A small, acidic protein poses an awkward chemical problem for a binder. Its exposed hydrophobic side chains lie among carboxylates and backbone groups, so covering the greasy parts risks stripping water from polar neighbors without compensation. The target here was AcpXL, an acyl carrier protein from Pseudomonadota, and the binder was a 125-residue nanobody. Every structure and outcome below came from computation, and none was measured at the bench.

Target sequence: MSNSQIDEIMDIVAQKALLDRSRLKPEARLSDLNVSSLDMVEVVFALEDKFGITLPFNANTDGAGLATVGDVIALVEKQLSVQKAQG

Starting nanobody: QVQLVESGGGSVQAGGSLRLSCVASGDTSSVDLLGWFRQAPGKEREGVAALLLDDGDKYYADSVKGRFTVSLDNAKNTVYLQMNSLKPEDTALYYCAAFKVSLDSGRGFLIYYYWGQGTQVTVSA

This is the structural model for those sequences.
């Protein structure tokens, strides 16, 4: 994943969660940034639209969680990789 | 569990209109967003329109803005997609989707997706 793609992800998170972009570091916890569940719905939808990805169909996995900004980046990277391999 | 059933698909000539319906049942009180996605043959599934249940905010893909309208009838647990000025490139299988996000203290945000079976929309030139 390129640095410009990482910047795009962080820009979307900042915009949708109304955060100062300077607070977004990979280790930052989303709950510490006061990101709400509503904000995360908007973030996920915006990321899917921006990158042309679809999160796993009908997925609810016990391993899947987004605790940090880095987790959001990793989710997008993983799904981009999966969709390229399939398509 | 959330169950979603789409209807209202069909064939129409370019410039025509269709209204899709999606009835939601099951544990619908915890759903955060209801939306419409579509998949044309040989293409990736793409988001079309979404409605945020908390405040009623609506989102549209650029390709459908001004032509499609998403709305909700709370009394019937039904989300609608009004599709006007239809084009052949709108031909696709249209899916209703429900999204739920919960916060787990140890795991962060958990994201849940529920999908309907789809309803076919065909727009002929």
């Amino acid at each position: 994943m390129s640095n410009s793609q990482i910047d795009e992800i962080m820009d979307i998170v900042a915009q949708k969660a109304l955060l100062d972009r300077s607070r977004l570091k990979p280790e930052a916890r989303l709950s510490d940034l006061n990101v709400s569940s509503l904000d995360m719905v908007e973030v996920v939808f915006a990321l899917e639209d921006k990158f042309g990805i679809t999160l796993p169909f009908n997925a609810n996995t016990d391993g899947a969680g987004l605790a940090t900004v880095g987790d959001v980046i990793a989710l997008v990277e993983k799904q981009l990789s999966v969709q390229k391999a399939q398509g | 569990q959330v169950q979603l059933v789409e209807s209202g698909g069909g064939s129409v000539q370019a410039g025509g209109s269709l209204r899709l319906s999606c009835v939601a049942s099951g544990d619908t009180s915890s759903v955060d967003l209801l939306g419409w996605f579509r998949q044309a043959p040989g293409k990736e599934r793409e988001g079309v329109a979404a409605l945020l249940l908390d405040d009623g905010d609506k989102y549209y893909a650029d390709s459908v803005k001004g032509r499609f309208t998403v709305s909700l009838d709370n009394a019937k647990n039904t989300v609608y997609l009004q599709m006007n000025s239809l084009k052949p490139e709108d031909t696709a299988l249209y899916y209703c989707a429900a999204f739920k996000v919960s916060l787990d203290s140890g795991r962060g945000f958990l994201i849940y997706y529920y999908w309907g079976q789809g309803t076919q929309v065909t727009v002929s030139a």

Numbering ran sequentially along each chain, with no antibody scheme. Each mutant was built on the baseline, the best design up to that point. The starting nanobody could not be placed reliably on the target.

## Mutant 1: Phe109Trp

Following Phe109Trp in CDR3, the target was predicted to be bound less well than by the starting design, which remained the baseline. Neither version had a dependable pose, so no contact could explain the cost of the larger ring.

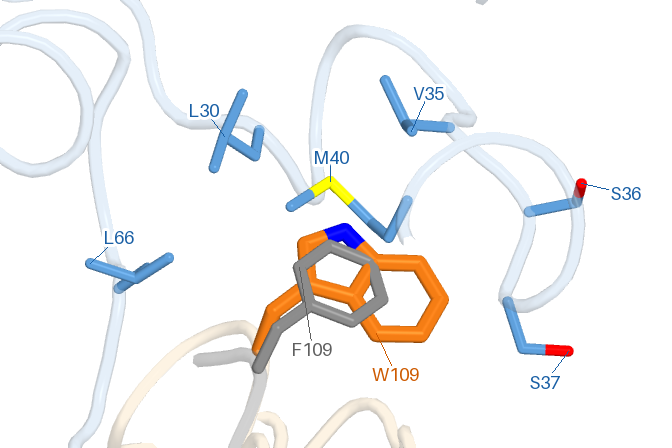
Phe109Trp near target Leu30, Met40 and Leu66, with the old side chain gray, the new one orange and target residues blue. The close-ups each come from a single predicted structure, whose polar contacts are dashed; the discussion ignores those that don't recur across predictions.

## Mutant 2: Phe109Leu

The computed effect of Phe109Leu on affinity was detrimental, and it was dropped. Leucine kept the position hydrophobic while removing the ring, but the placement stayed uncertain and offered no structural explanation.

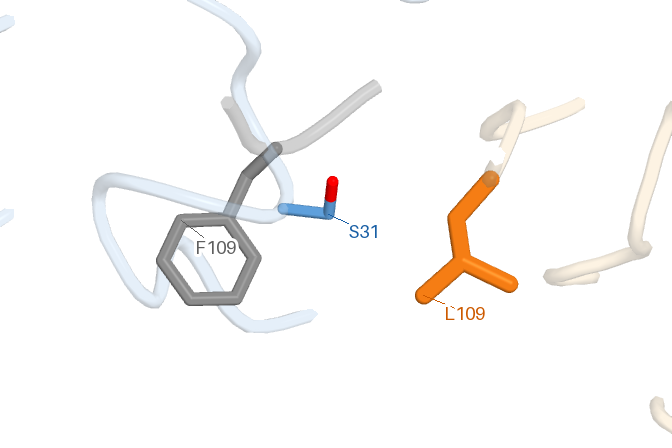
Phe109Leu near target Ser31, with the old binder laid onto the new pose.

## Mutant 3: Phe99Trp, Val101Ile, Ser105Gln, Gly108His

Phe99Trp, Val101Ile, Ser105Gln and Gly108His together appeared unfavorable to predicted binding and were discarded. All four added bulk to CDR3, yet no trustworthy interface emerged, and none could be blamed individually.

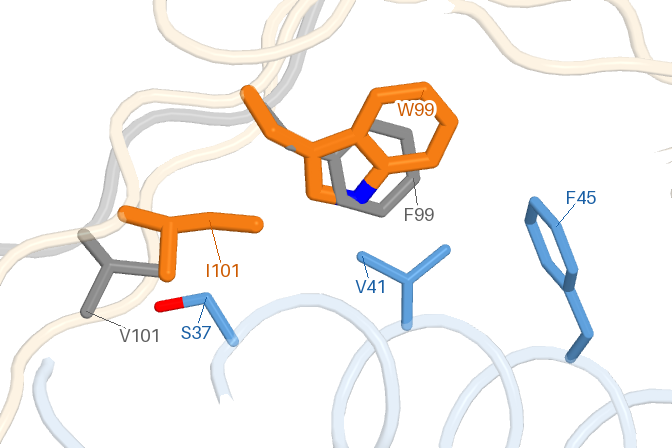
Phe99Trp and Val101Ile near target Ser37, Val41 and Phe45, with the old binder laid onto the new pose.

## Mutant 4: Asp32Ile, Gly108Tyr, Phe109Tyr, Tyr112Phe

By the model's reckoning, the mutant with Asp32Ile in CDR1 and Gly108Tyr, Phe109Tyr and Tyr112Phe in CDR3 was a weaker binder than the baseline, which stood. Removing an acid and adding an aromatic ring might seem suited to this target, but the nanobody still found no definite position.

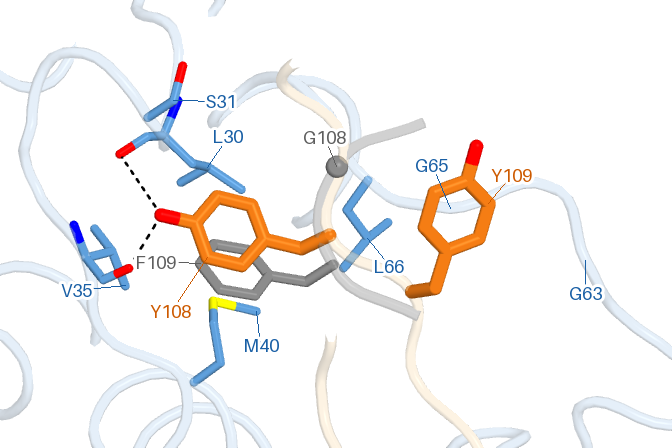
Phe109Tyr and Gly108Tyr near target Leu30, Met40, Gly65 and Leu66.

## Mutant 5: Ile111Phe, Tyr112Lys, Tyr113Arg

The nanobody bearing Ile111Phe, Tyr112Lys and Tyr113Arg was predicted to hold the target far better and became the baseline. For the first time, the pose was well defined. In CDR3, Phe111 settled against a hydrophobic cluster formed by target Met40, Val41, Val44, Phe57 and Leu66. Arg113 made a salt bridge with target Glu48, hydrogen-bonded to the backbone of Leu55, and met Phe57 through both packing and a main-chain hydrogen bond. Lys112 only brushed target Phe57 and Ala59. A ring on the nonpolar patch with a cation at its acidic rim plausibly fixed the loop, although the three replacements were not separated.

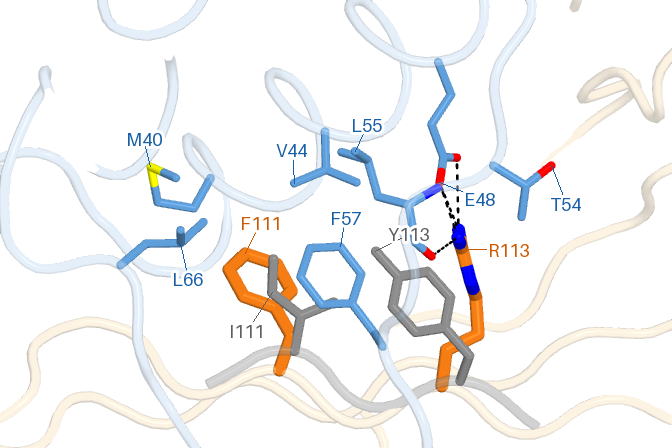
Tyr113Arg and Ile111Phe with target Met40, Val44, Glu48, Leu55, Phe57 and Leu66.

## Mutant 6: Arg107Gly

Arg107Gly was judged to worsen modelled binding and was not kept. The CDR3 arginine had merely grazed the target loop around Asp62 to Ala67, and glycine lay loosely by Arg29 and Ser31. The backbone hydrogen bond to target Arg29 passed from binder Ser105 to Gly106, while Leu103 lost target Ser31 and Phe111 lost target Val41. The cost may therefore have come from the loop rearranging.

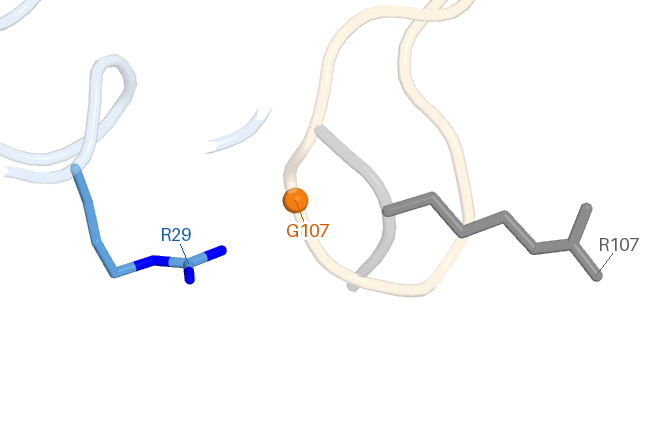
Arg107Gly near target Arg29, with the old binder laid onto the new pose.

## Mutant 7: Asp54Glu

After Asp54Glu in CDR2, the target was expected to be bound about as well as before, and the baseline was unchanged. Aspartate had made no consistent contact, whereas the longer glutamate reached target Leu38. That added touch, with the same charge, apparently counted for little.

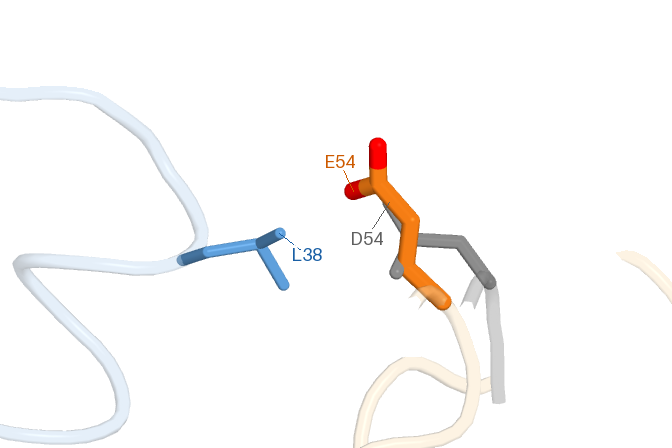
Asp54Glu beside target Leu38.

## Mutant 8: Tyr59Phe, Val101Thr, Phe111Trp, Lys112Gln

The predicted effect of Tyr59Phe, Val101Thr, Phe111Trp and Lys112Gln on affinity was severely detrimental, and the set was rejected. The defined pose disappeared. In the baseline, Tyr59 of CDR2 had rested on target Phe45, Val101 on target Ser37 and Val41, and Phe111 on the hydrophobic cluster. An oversized indole, a hydroxyl beside nonpolar atoms or the loss of lysine's charge could each have contributed.

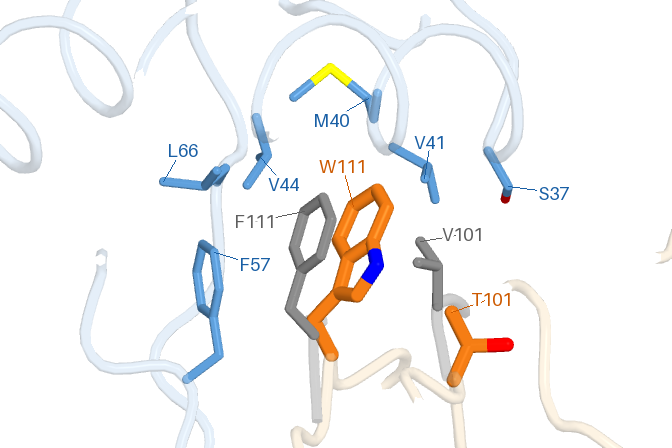
Phe111Trp and Val101Thr laid onto the earlier design's pose, near target Ser37, Met40, Val41, Val44 and Phe57.

## Mutant 9: Gly108Trp

Gly108Trp on its own appeared strongly unfavorable to computed binding and was discarded. Glycine had sat lightly against target Arg29, Leu66 and Ala67, and with tryptophan the complex could no longer be placed with confidence. This part of CDR3 probably could not accommodate so large a side chain while keeping its shape.

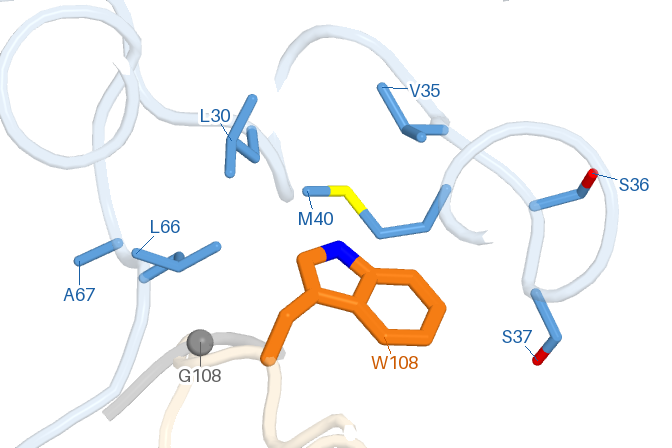
Gly108Trp near target Leu30, Met40, Leu66 and Ala67.

## Mutant 10: Ser105Glu, Phe109Trp, Tyr114Arg

The model rated the Ser105Glu, Phe109Trp and Tyr114Arg mutant a weaker binder, so the baseline stayed. Glu105 gave up serine's backbone hydrogen bond to target Arg29 without forming a salt bridge. Trp109 kept most of phenylalanine's contacts but lost target Val35, and Arg114 traded packing against target Ala59 for a hydrogen bond to Asn60. Lys112 gained a salt bridge with target Asp62, but Phe111 left target Val41 and Trp115 left target Thr54. The new polar contacts seemingly did not repay the losses.

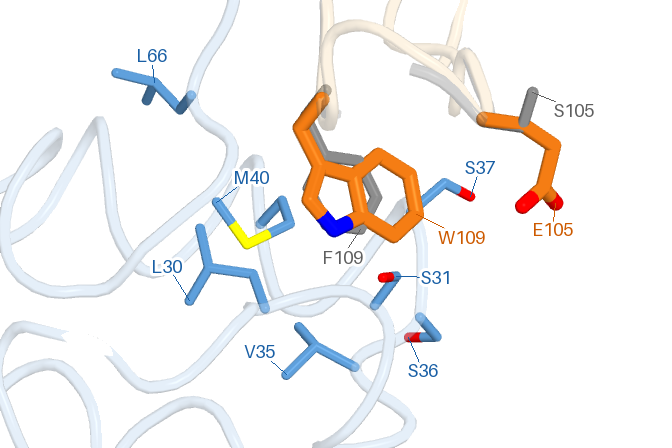
Phe109Trp and Ser105Glu near target Leu30, Ser31, Val35, Met40 and Leu66.

## Mutant 11: Leu33Ala, Asp57Arg, Gly108Thr, Leu110Lys

The nanobody carrying Leu33Ala, Asp57Arg, Gly108Thr and Leu110Lys was predicted to grip the target better and became the baseline. In CDR2, Asp57 had made no lasting contact, but arginine lay against target Leu38 and formed a salt bridge with Glu42, a natural match for an acidic helix. Thr108 fitted against target Gly65, Leu66 and Ala67, and Lys110 approached Gly65 more closely than leucine had. Ala33 in CDR1 largely withdrew from target Val41, and Phe109 and Phe111 each shed some packing. Better charge pairing and a snugger loop may have outweighed this, but the credit belonged to the group.

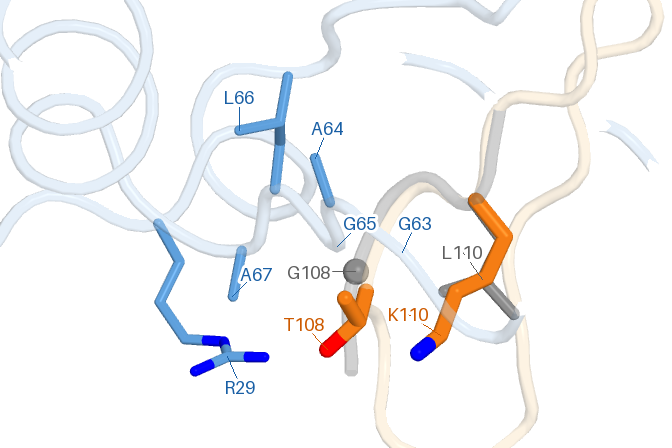
Gly108Thr and Leu110Lys with target Arg29, Gly65, Leu66 and Ala67.

## Mutant 12: Leu103Tyr, Arg107Gln, Phe109Ile, Arg113Thr

Leu103Tyr, Arg107Gln, Phe109Ile and Arg113Thr were computed to weaken binding and were not retained. Tyr103 added hydrogen bonds to the backbone of target Leu30, Ser31 and Val35. However, Gln107 lacked arginine's salt bridge to target Asp32 and its hydrogen bonds, Ile109 no longer reached target Ser36 and Ser37, and Thr113 lost the links to target Glu48 and Leu55. The forfeited ion pairs and ring probably outweighed the gains.

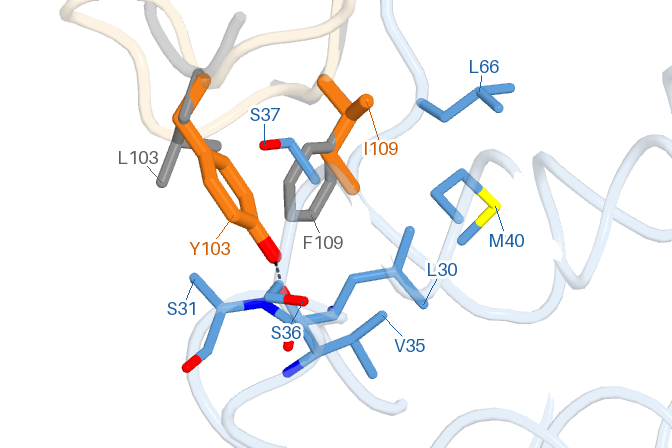
Phe109Ile and Leu103Tyr with target Leu30, Ser31, Val35, Ser36, Ser37 and Met40.

## Mutant 13: Phe109Leu

Following Phe109Leu, now within a defined interface, the target was predicted to be bound less well, and phenylalanine stayed. Leucine preserved contact with target Leu30 and Met40 and the main-chain hydrogen bond to Leu66, but fell short of Ser36 and Ser37. Binder Leu52 and Val101 also lost target Val41. This single replacement suggested that the ring filled a space that a smaller aliphatic group could not.

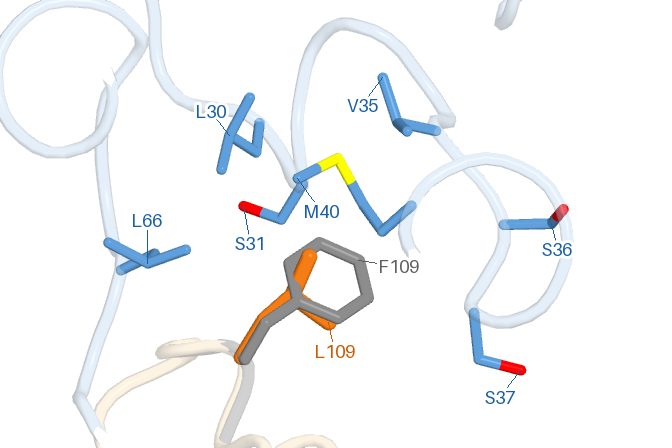
Phe109Leu with target Leu30, Ser36, Ser37, Met40 and Leu66.

## Mutant 14: Phe99Leu

The modelled effect of Phe99Leu on affinity was beneficial, and it entered the baseline. At the base of CDR3, phenylalanine had touched target Val41 and Phe57, while leucine kept only Val41. Arg113 also lost its hydrogen bond to target Leu55. The contacts did not explain the gain, though a smaller side chain may have eased crowding.

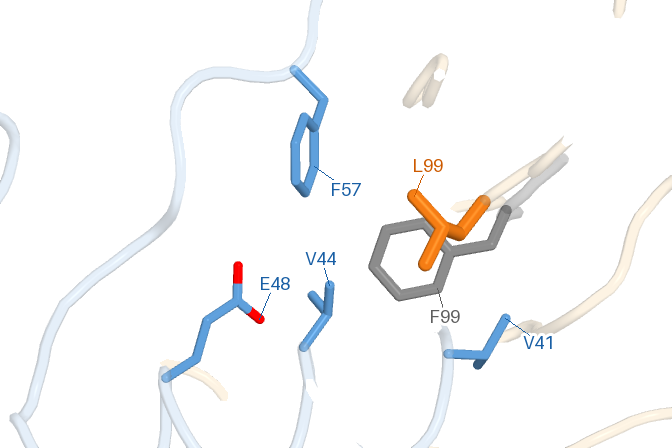
Phe99Leu near target Val41, Val44, Glu48 and Phe57.

## Mutant 15: Val31Ile, Asp54Glu, Asp55Asn, Arg107Gly

Val31Ile, Asp54Glu, Asp55Asn and Arg107Gly together appeared favorable to predicted binding, and all were carried forward. Asn55 removed a CDR2 charge that had sat close to target Glu42, plausibly relieving repulsion. Ile31 in CDR1 stayed clear of the target, and Glu54 only skimmed target Leu38. Gly107 surrendered arginine's hydrogen bonds and its salt bridge to target Asp32, but also ended its proximity to the like-charged Arg29. Leu99 gained target Phe45, and Phe111 regained target Val41. Since Arg107Gly alone had hurt an earlier baseline, its effect either depended on context or was offset here.

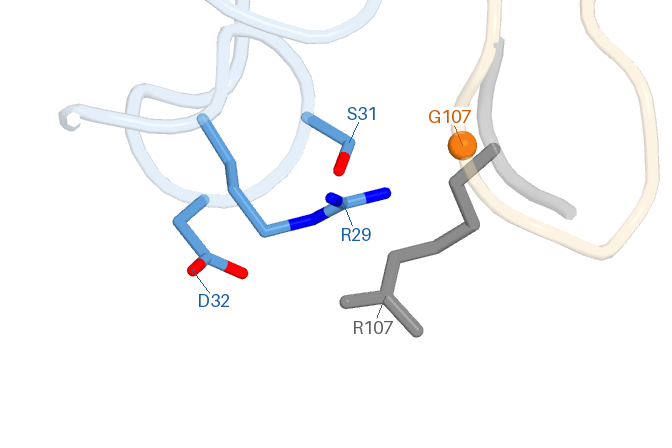
Arg107Gly with target Arg29, Ser31 and Asp32.

## Mutant 16: Tyr59Ala, Phe109Trp, Arg113Lys

By the model's estimate, the Tyr59Ala, Phe109Trp and Arg113Lys mutant was a far weaker binder, and it was rejected. Truncating Tyr59 removed its contact with target Phe45, which binder Ala33 and Leu99 also lost. Lys113, although still positive, failed to keep the salt bridge with target Glu48 or the main-chain hydrogen bond to target Ala59. Trp109 retained its contacts and added packing against target Leu66, so the visible damage lay mainly with the other two replacements.

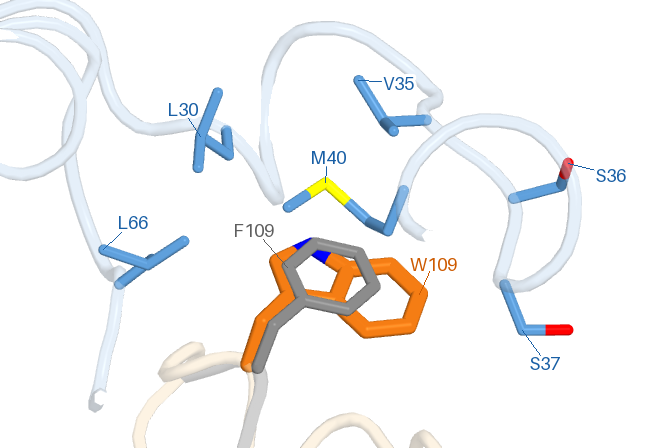
Phe109Trp with target Leu30, Ser36, Ser37, Met40 and Leu66.

## Mutant 17: Thr108Asp, Lys110Leu, Lys112Tyr

The nanobody with Thr108Asp, Lys110Leu and Lys112Tyr was expected to hold the target far less well, and the baseline stood. Asp108 traded contact with target Gly65 for a salt bridge to Arg29. Lys110 had lain against target Asp62 and Lys112 had formed a salt bridge with it, whereas leucine and tyrosine made only glancing contacts nearby. Phe111 again lost target Val41. Removing two cations and adding an acid probably suited this negative surface poorly.

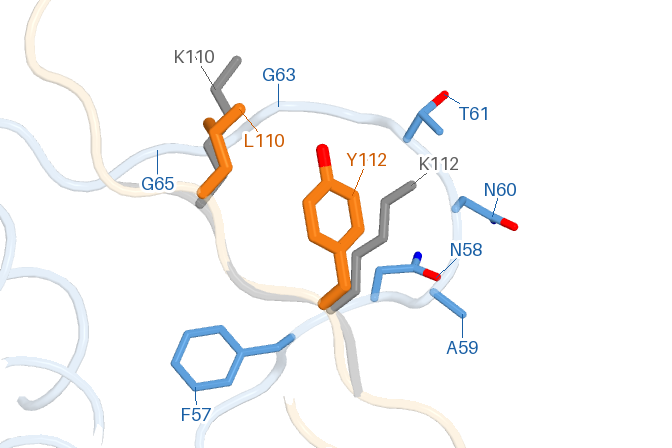
Lys112Tyr and Lys110Leu near target Phe57, Asn58, Ala59, Gly63 and Gly65.

## What the target wanted

The best design was mutant 15, which combined its own replacements with those of mutants 5, 11 and 14. It had a confidently modelled interface and was predicted to bind far better than the start.

Final nanobody: QVQLVESGGGSVQAGGSLRLSCVASGDTSSIDALGWFRQAPGKEREGVAALLLENGRKYYADSVKGRFTVSLDNAKNTVYLQMNSLKPEDTALYYCAALKVSLDSGGTFKFKRYWGQGTQVTVSA

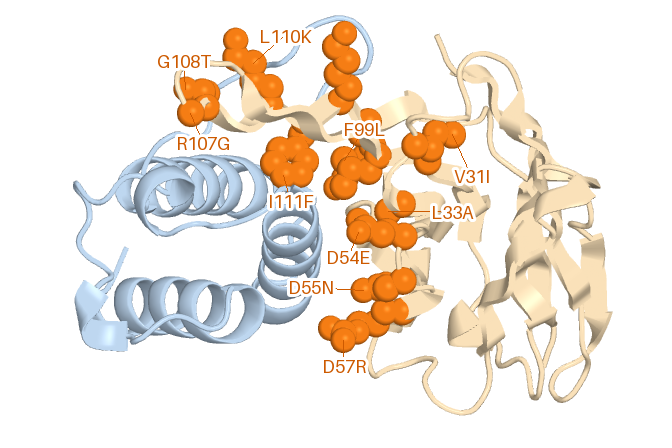
The final complex, with the target pale blue, the binder pale orange and side chains differing from the start as orange spheres.

The predictions favored a hydrophobic center built on two CDR3 phenylalanines, with Phe109 against target Leu30, Ser36, Ser37 and Met40, and Phe111 against Met40, Val41, Val44, Phe57 and Leu66. Beside them, the medium-sized aliphatic residues Leu52, Leu99 and Val101 covered target Val41, while Tyr59 and Ala33 helped cover target Phe45. Main-chain hydrogen bonds from binder positions 106, 109 and 113 tied CDR3 to target Arg29, Leu66 and Ala59, respectively.

Around that center, the predictions favored positive charge, with binder Arg57 paired to target Glu42, Arg113 to Glu48, and Lys110 and Lys112 facing Asp62. They also favored a neutral residue at binder position 55 and a compact one at 108, although these preferences, like the charges, rested largely on grouped replacements.

The changes to avoid were tryptophan at 108 and any of the tested departures from Phe109. Mutants that enlarged Phe111, truncated Tyr59, removed the lysines or replaced Arg113, even with lysine, also fared worse in the model, always alongside other changes.